The target is a dienelactone hydrolase domain-containing protein from a Clostridia bacterium.

Target sequence: MFCPDIIQRERFLYSEKTEAYQHFIKNNGFEYYKEIEDLIAKLKLIYDKVFIVGFSVGATIAWRCCEHPKCDGIVCCYGSRILDYIELQPSCPVLLLFAEQDSFDVEKVSEHLAGKTNIDLHILHASHGFMDHYSDCFNKEQSQISKTCIRQFIKWHS

Starting nanobody, numbered sequentially along the chain: QVQLQESGGGLVQAGGSLRLSCAASGRGVDKVSLGWFRQAPGKEREFVAAVSYNGGRTYYADSVKGRFTISRDNAKNTVFLQMNSLKPEDTAVYYCAGKRYGRNIGIEELIDYWGKGTQVTVSS

A model of the two together, with the target as the first chain:
Amino acid sequence: MFCPDIIQRERFLYSEKTEAYQHFIKNNGFEYYKEIEDLIAKLKLIYDKVFIVGFSVGATIAWRCCEHPKCDGIVCCYGSRILDYIELQPSCPVLLLFAEQDSFDVEKVSEHLAGKTNIDLHILHASHGFMDHYSDCFNKEQSQISKTCIRQFIKWHS
Amino acid sequence: QVQLQESGGGLVQAGGSLRLSCAASGRGVDKVSLGWFRQAPGKEREFVAAVSYNGGRTYYADSVKGRFTISRDNAKNTVFLQMNSLKPEDTAVYYCAGKRYGRNIGIEELIDYWGKGTQVTVSS
């Protein structure tokens, strides 16, 4: 299950050496991370690098993949339940983009995450869903800043 | 809140060297990545160099790579920019910049803290 309304994500051109895939899951089932892990393993048979990008509930699912040995990088955009899995220790680079206005204490979650290795974290001046073009909370400026950050993250770790 | 205070600016002849310092203080400074931007007259502010709070990784703009070195003394929460082989085009106001929790300082719009700036002038 995916959300077409968040397909503001850029299409990534594939190269023979480095490729990035953007995955987004819109579902309540955080157990779907196991299916994403299987997909990562399959894609690694073909591509040098595999990246996961998740939004909202998909960001929490992406976070749950952060200890997978074949994952090359993870992007989590305004994931609301990452604190429920705070004990995970990333074995790959993780970029976390939070909205300062959300249903949880973003500063508190950020302080817990900042002490972990492999973390790059930013709090945008926006509300949950700010990158969803069709959301009432869409913020063009903060969405563009976030996309630039994602592009740099993928390039940096490719 | 984190406060940033620059020092070490001044006038130097082309080919010379200068060392800038930025002292960072305040709650949470240990999770603030630090770096430098610069703004020449009539130009947009541009990234120069950064060092992350976590792991000490350094980053440089292409225009200064090989000439400038950034370092950080975590015990004093102070970042230094050693500027060698200075050119007249390095003339600018240099700003210390800080980013909470993040390692990527190169995106100006994500910067949380700015210093007041220190003038560097390189004469020919």

All structures and binding effects here are computed predictions, not experimental measurements.

## Step 1: Y101F/R103Q/N104F

With Y101F/R103Q/N104F in CDR3, the binder was predicted to bind about equally well, and the starting design remained the parent sequence. F101 lost the hydrogen bond to target E107 but still packed against target S110, E111, A114, L121 and I123, suggesting that the ring mattered more than the hydroxyl. Q103 kept a backbone bond to target D120, while F104 lost its hold on target Q152 and W156. New bonds from binder K99 to target L121 and H122 may have compensated.

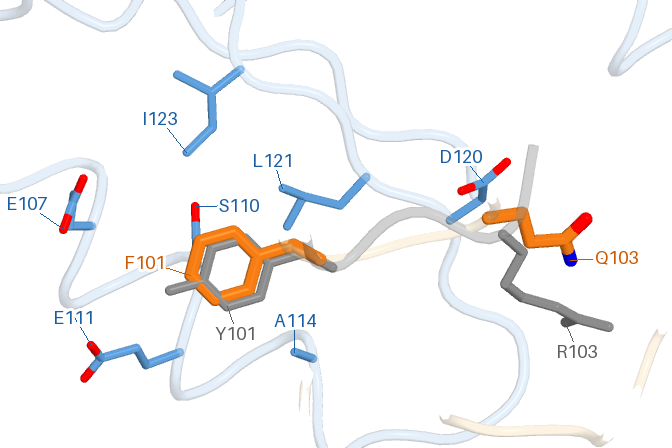
Y101F and R103Q near target E107, A114, D120 and L121, with old side chains gray, new ones orange and target residues blue. These views use one predicted model apiece and draw its polar contacts as dashes; the text counts only contacts that most of the models share.

## Step 2: Y101K/I107L

The prediction for Y101K/I107L was strongly unfavorable, with no reliable docked structure. Binder Y101 had covered a partly nonpolar patch, which a flexible, charged lysine probably fitted poorly. Binder I107 had touched target T148, C149 and Q152, so that change could also have contributed.

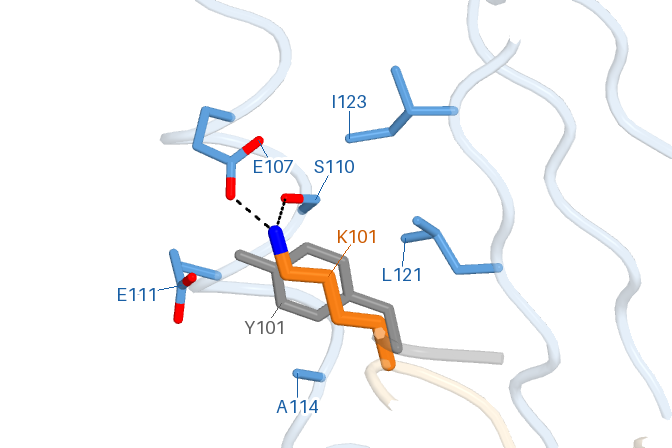
Y101K with target E107, S110, E111, A114, L121 and I123.

## Step 3: Y101N/G102L

On this prediction, Y101N/G102L made binding much weaker, and the binder's placement became uncertain. Asparagine lacked the ring's broad packing surface. Leucine may also have crowded the spot where binder G102 had paired, backbone to backbone, with target L121.

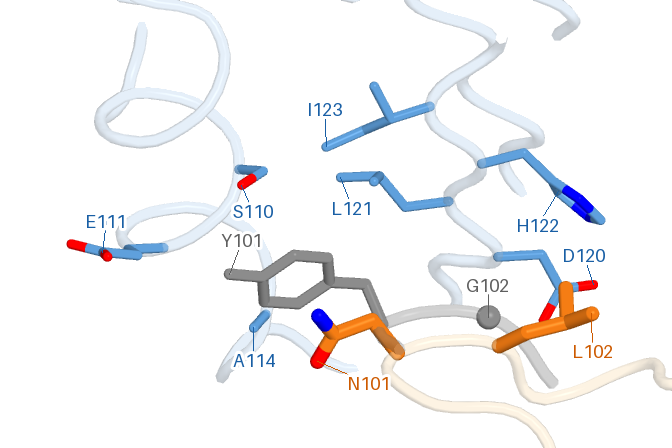
Y101N and G102L near target A114, L121, H122 and I123.

## Step 4: K31R/G102A

K31R/G102A probably left the modelled binder holding more tightly, and this became the parent sequence. In CDR1, R31 kept the contact with target A114 and added a salt bridge to target E111, plausibly through arginine's longer reach. A102 only grazed the target, and the backbone bond to target L121 passed to binder Y101. Binder R103 gained a salt bridge to target D120, while binder N104 lost its bond to target Q152. Neither mutation was tested alone.

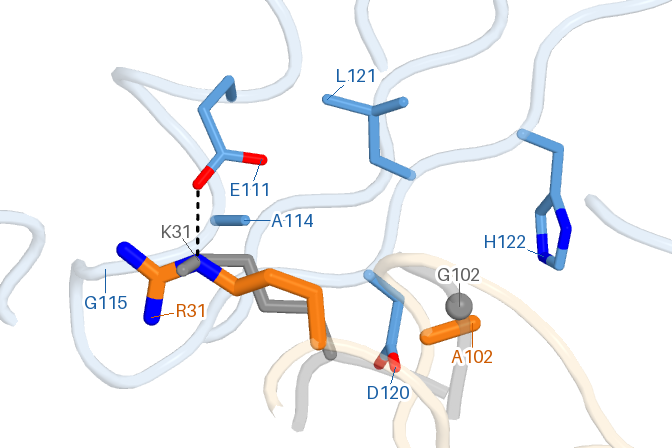
K31R and G102A near target E111, A114, D120 and L121.

## Step 5: R103K/I107V/L110I

The predicted complex with R103K/I107V/L110I was tighter, making this the new parent sequence. K103 gave up the salt bridge to target D120 but hydrogen-bonded to the backbone of target K116 as well as I119; lysine's amine suits such carbonyl groups. V107 touched target T148 and C149 instead of C149 and Q152, and I110 retained only target H122. Binder K99 gained a bond to the backbone of target I123. With such mixed changes, no single mutation could be credited.

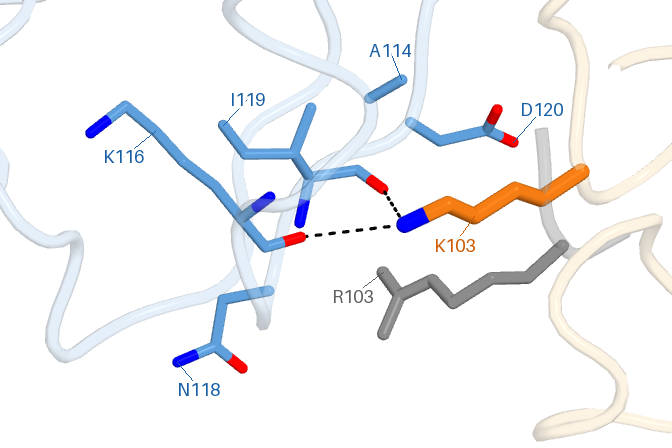
R103K with target K116, N118, I119 and D120.

## Step 6: Y101A/G106F

Y101A/G106F was expected to weaken the complex greatly, and no dependable pose emerged. Alanine removed the ring and its hydroxyl, which in the parent sequence bonded to target E111. Binder G106 had only brushed target Q152, and a bulky replacement may have strained the loop.

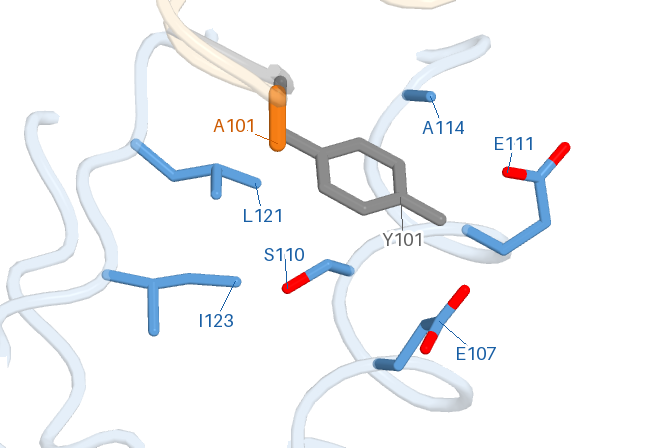
Y101A, overlaid on the parent's pose, with target E111, A114, L121 and I123.

## Step 7: K103R/D112Y

With K103R/D112Y, the binder was predicted to bind far worse and could not be placed reliably. Arginine had been accommodated at binder position 103 earlier, so suspicion fell more on removing binder D112, which had hydrogen-bonded to target H125.

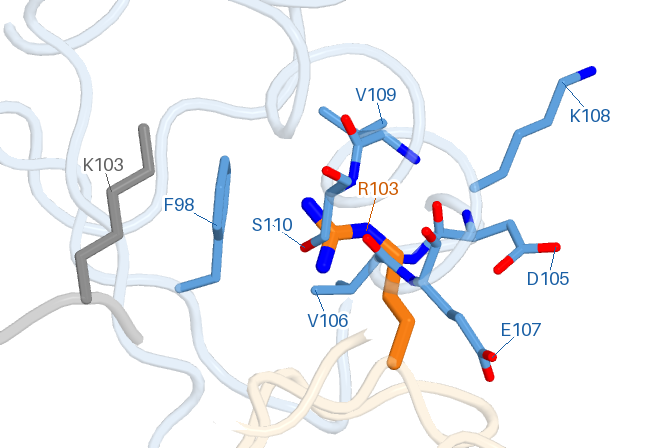
K103R, overlaid on the parent's pose, with target F98 and D105 through S110.

## Step 8: R100Y/N104Q

The computed verdict on R100Y/N104Q was very unfavorable, with no trustworthy pose. Tyrosine could not replace the salt bridge from binder R100 to target E107. Binder N104 had bonded to target D120 and Q152, but phenylalanine had been tolerated there in step 1, making the lost charge the likelier cause.

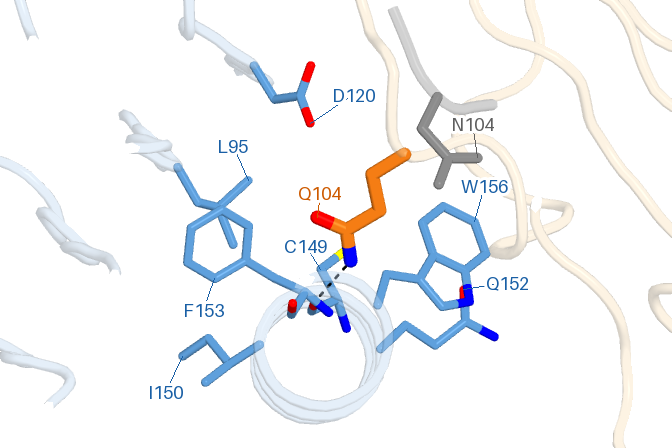
N104Q near target D120, C149, Q152 and W156.

## Step 9: Y53K/R100Q/K103E

According to the prediction, Y53K/R100Q/K103E made binding far weaker and left the docking unresolved. It removed a CDR2 ring from target A114 and the positive partner of target E107. It also put an acid near target D120 and the backbone carbonyls, where repulsion was plausible.

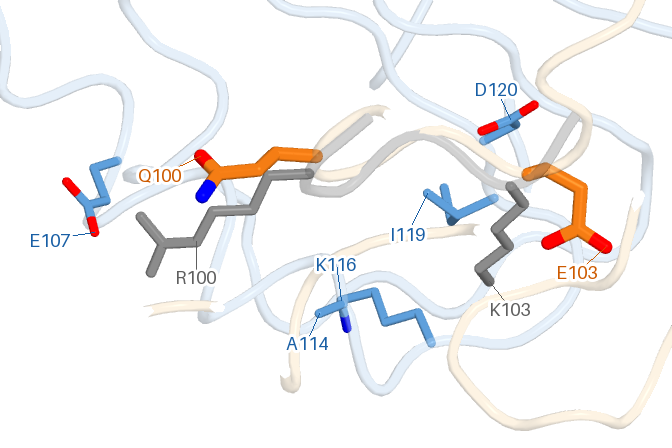
K103E and R100Q, overlaid on the parent's pose, with target E107, K116, I119 and D120.

## Step 10: N54D/R57S

N54D/R57S likely tightened binding in the model, and both CDR2 mutations entered the parent sequence. Binder R57 had only skimmed target W156, N54 had made no consistent contact, and neither replacement made one. The pair made the binder more negative, but the contacts did not explain the gain.

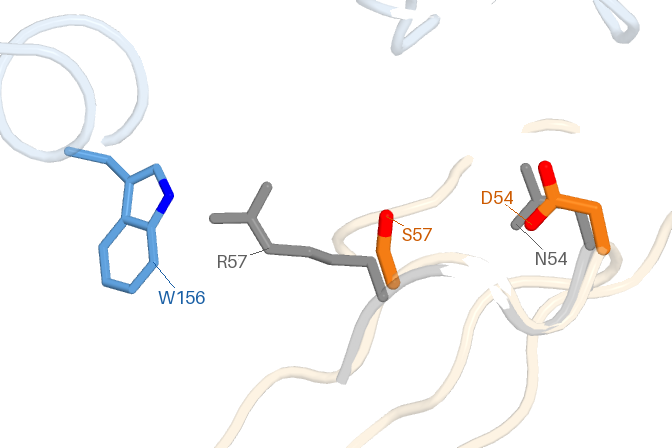
R57S and N54D with target W156.

## Step 11: K103N/V107I

The complex bearing K103N/V107I was predicted to be much looser. I107 added a contact with target Q152, but the shorter N103 no longer reached the backbone of target K116 and I119. Binder R31 also lost target E111 and A114, and binder Y53 stopped packing on A114. Since isoleucine had served at 107 before, the lost reach at 103 seemed the likelier problem.

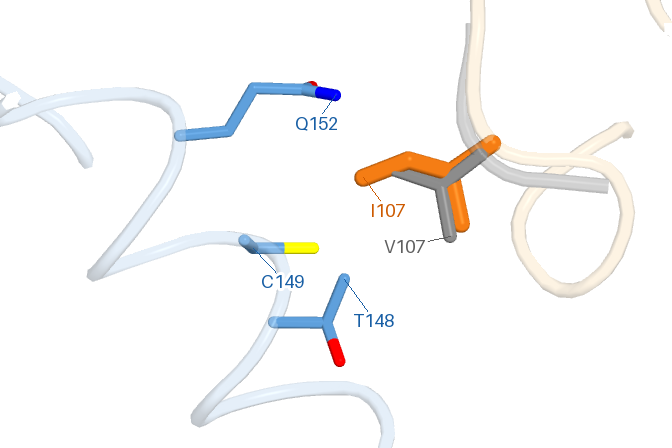
V107I with target T148, C149 and Q152.

## Step 12: Y53L/Y101H

Y53L/Y101H was expected to weaken the complex severely, and it gave no convincing pose. Leucine could not reproduce binder Y53's hydrogen bond to the backbone of target A114. Histidine kept a ring at 101, but a smaller, more polar one that probably covered the patch less well than tyrosine or phenylalanine.

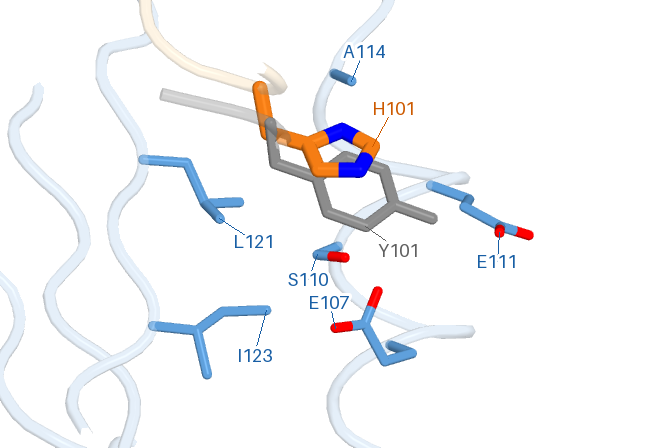
Y101H with target E107, S110, E111, A114, L121 and I123.

## Step 13: Y53F/K103W/D112T

With Y53F/K103W/D112T, predicted binding was far worse, and the binder found no settled position. F53 lacked the hydroxyl for bonding to target A114, W103 replaced the amine near target K116 and I119 with a bulky ring, and T112 removed the acid facing target H125. Any of these could have been responsible.

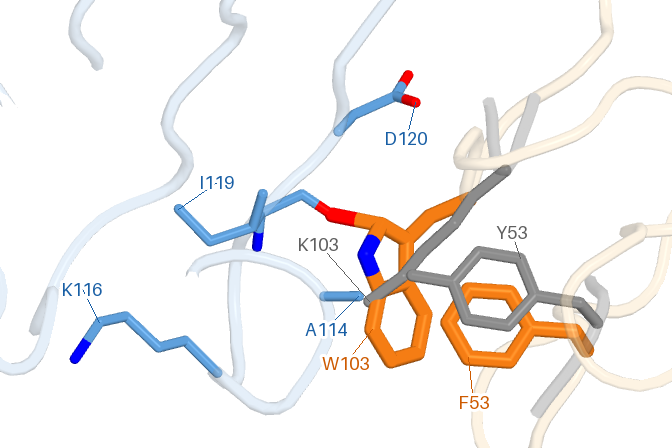
K103W and Y53F with target A114, K116, I119 and D120.

## Step 14: N104G/I110W

N104G/I110W came out as strongly unfavorable in the prediction, without a credible pose. Glycine dropped the side chain that had bonded to target Q152 and may have loosened CDR3. Tryptophan was possibly too large for the space beside target H122, where binder I110 had packed.

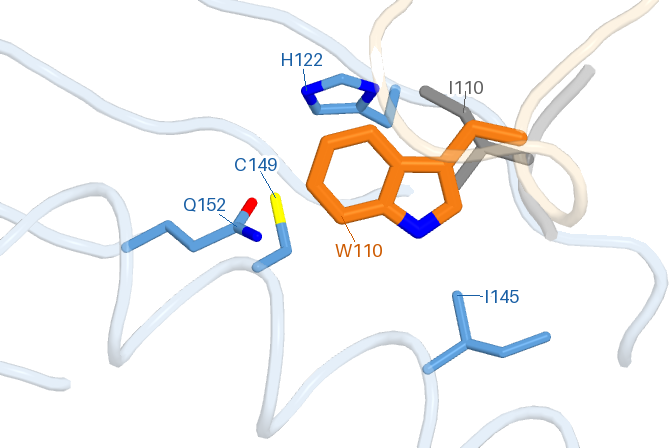
I110W with target H122, I145, C149 and Q152.

## Step 15: I110L/D112Y

On this prediction, I110L/D112Y weakened binding greatly. L110 added target I145 to its contact with H122, but Y112 lost the bond to target H125. The binder shifted, and its V107 left target T148 and C149. Leucine had been the original residue at 110, so this pointed to D112Y, as step 7 had.

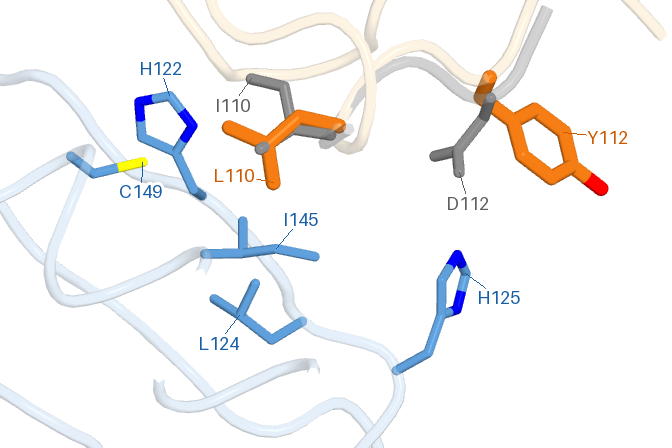
I110L and D112Y near target H122, H125 and I145.

## Step 16: E109D/I110D

E109D/I110D probably gave tighter modelled binding, and it became the parent sequence. D109 still touched target I145. D110 swapped packing against target H122 for a hydrogen bond and also contacted I145, suggesting that this histidine suited a small polar partner. Binder K99 regained packing on H122, while binder V107 lost target C149.

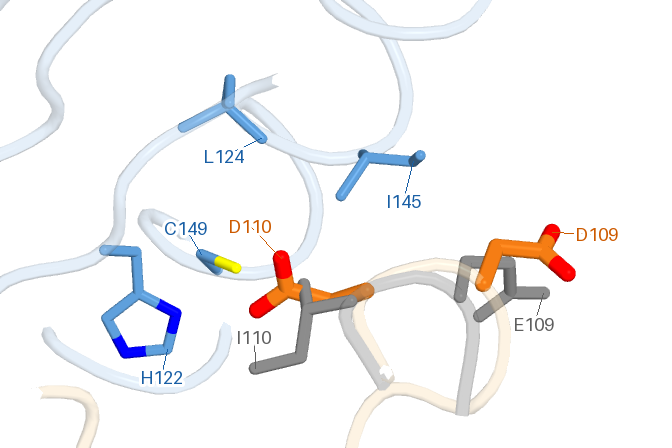
I110D and E109D with target H122, L124, I145 and C149.

## Step 17: R100K/A102V

The computed complex with R100K/A102V was far looser, with no well-defined pose. Lysine kept the charge but perhaps not the geometry of binder R100's salt bridge to target E107. Branched valine may have crowded the place where binder A102 bonded to the backbone of target L121 and packed against H122.

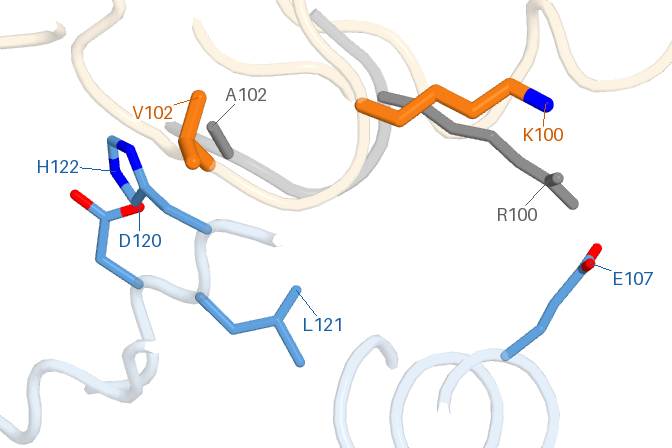
A102V and R100K, overlaid on the parent's pose, with target E107, D120, L121 and H122.

## What this target wants

The best design came from step 16 and carried K31R/N54D/R57S/G102A/R103K/I107V/E109D/L110D. It was predicted to bind far better than the start, with a confidently modelled interface.

Final sequence: QVQLQESGGGLVQAGGSLRLSCAASGRGVDRVSLGWFRQAPGKEREFVAAVSYDGGSTYYADSVKGRFTISRDNAKNTVFLQMNSLKPEDTAVYYCAGKRYAKNIGVEDDIDYWGKGTQVTVSS

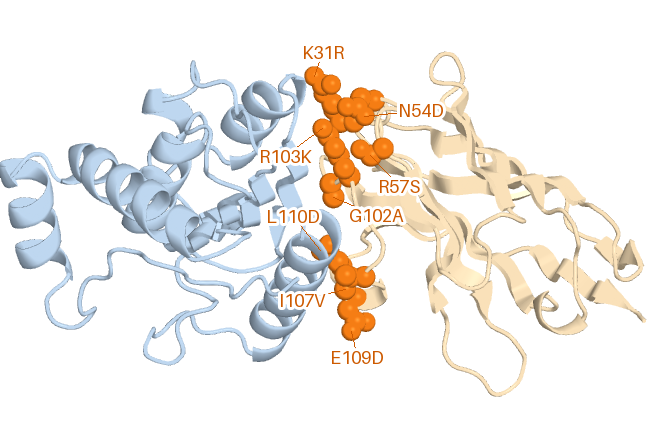
The final complex, with the target pale blue, the binder pale orange and side chains that differ from the start as orange spheres.

The predictions favored a CDR3 lying along the target strand from I119 to L124, with a large aromatic ring at binder position 101 between that strand and the neighboring helix. They favored arginines at binder 31 and 100 facing target E111 and E107, and tyrosine at binder 53 against target A114. Along the strand, they preferred a small residue at binder 102, a long basic side chain at 103 to reach the target backbone, and aspartates at 110 and 112 for target H122 and H125. A modest hydrophobic residue at binder 107 sufficed against target T148.

The predictions disfavored designs with a small or strongly polar residue at binder 101, anything larger than alanine at 102, tryptophan at 110, or replacements for Y53, R100 or D112. Every step combined mutations, so these preferences remain inferences, strongest where different combinations agreed.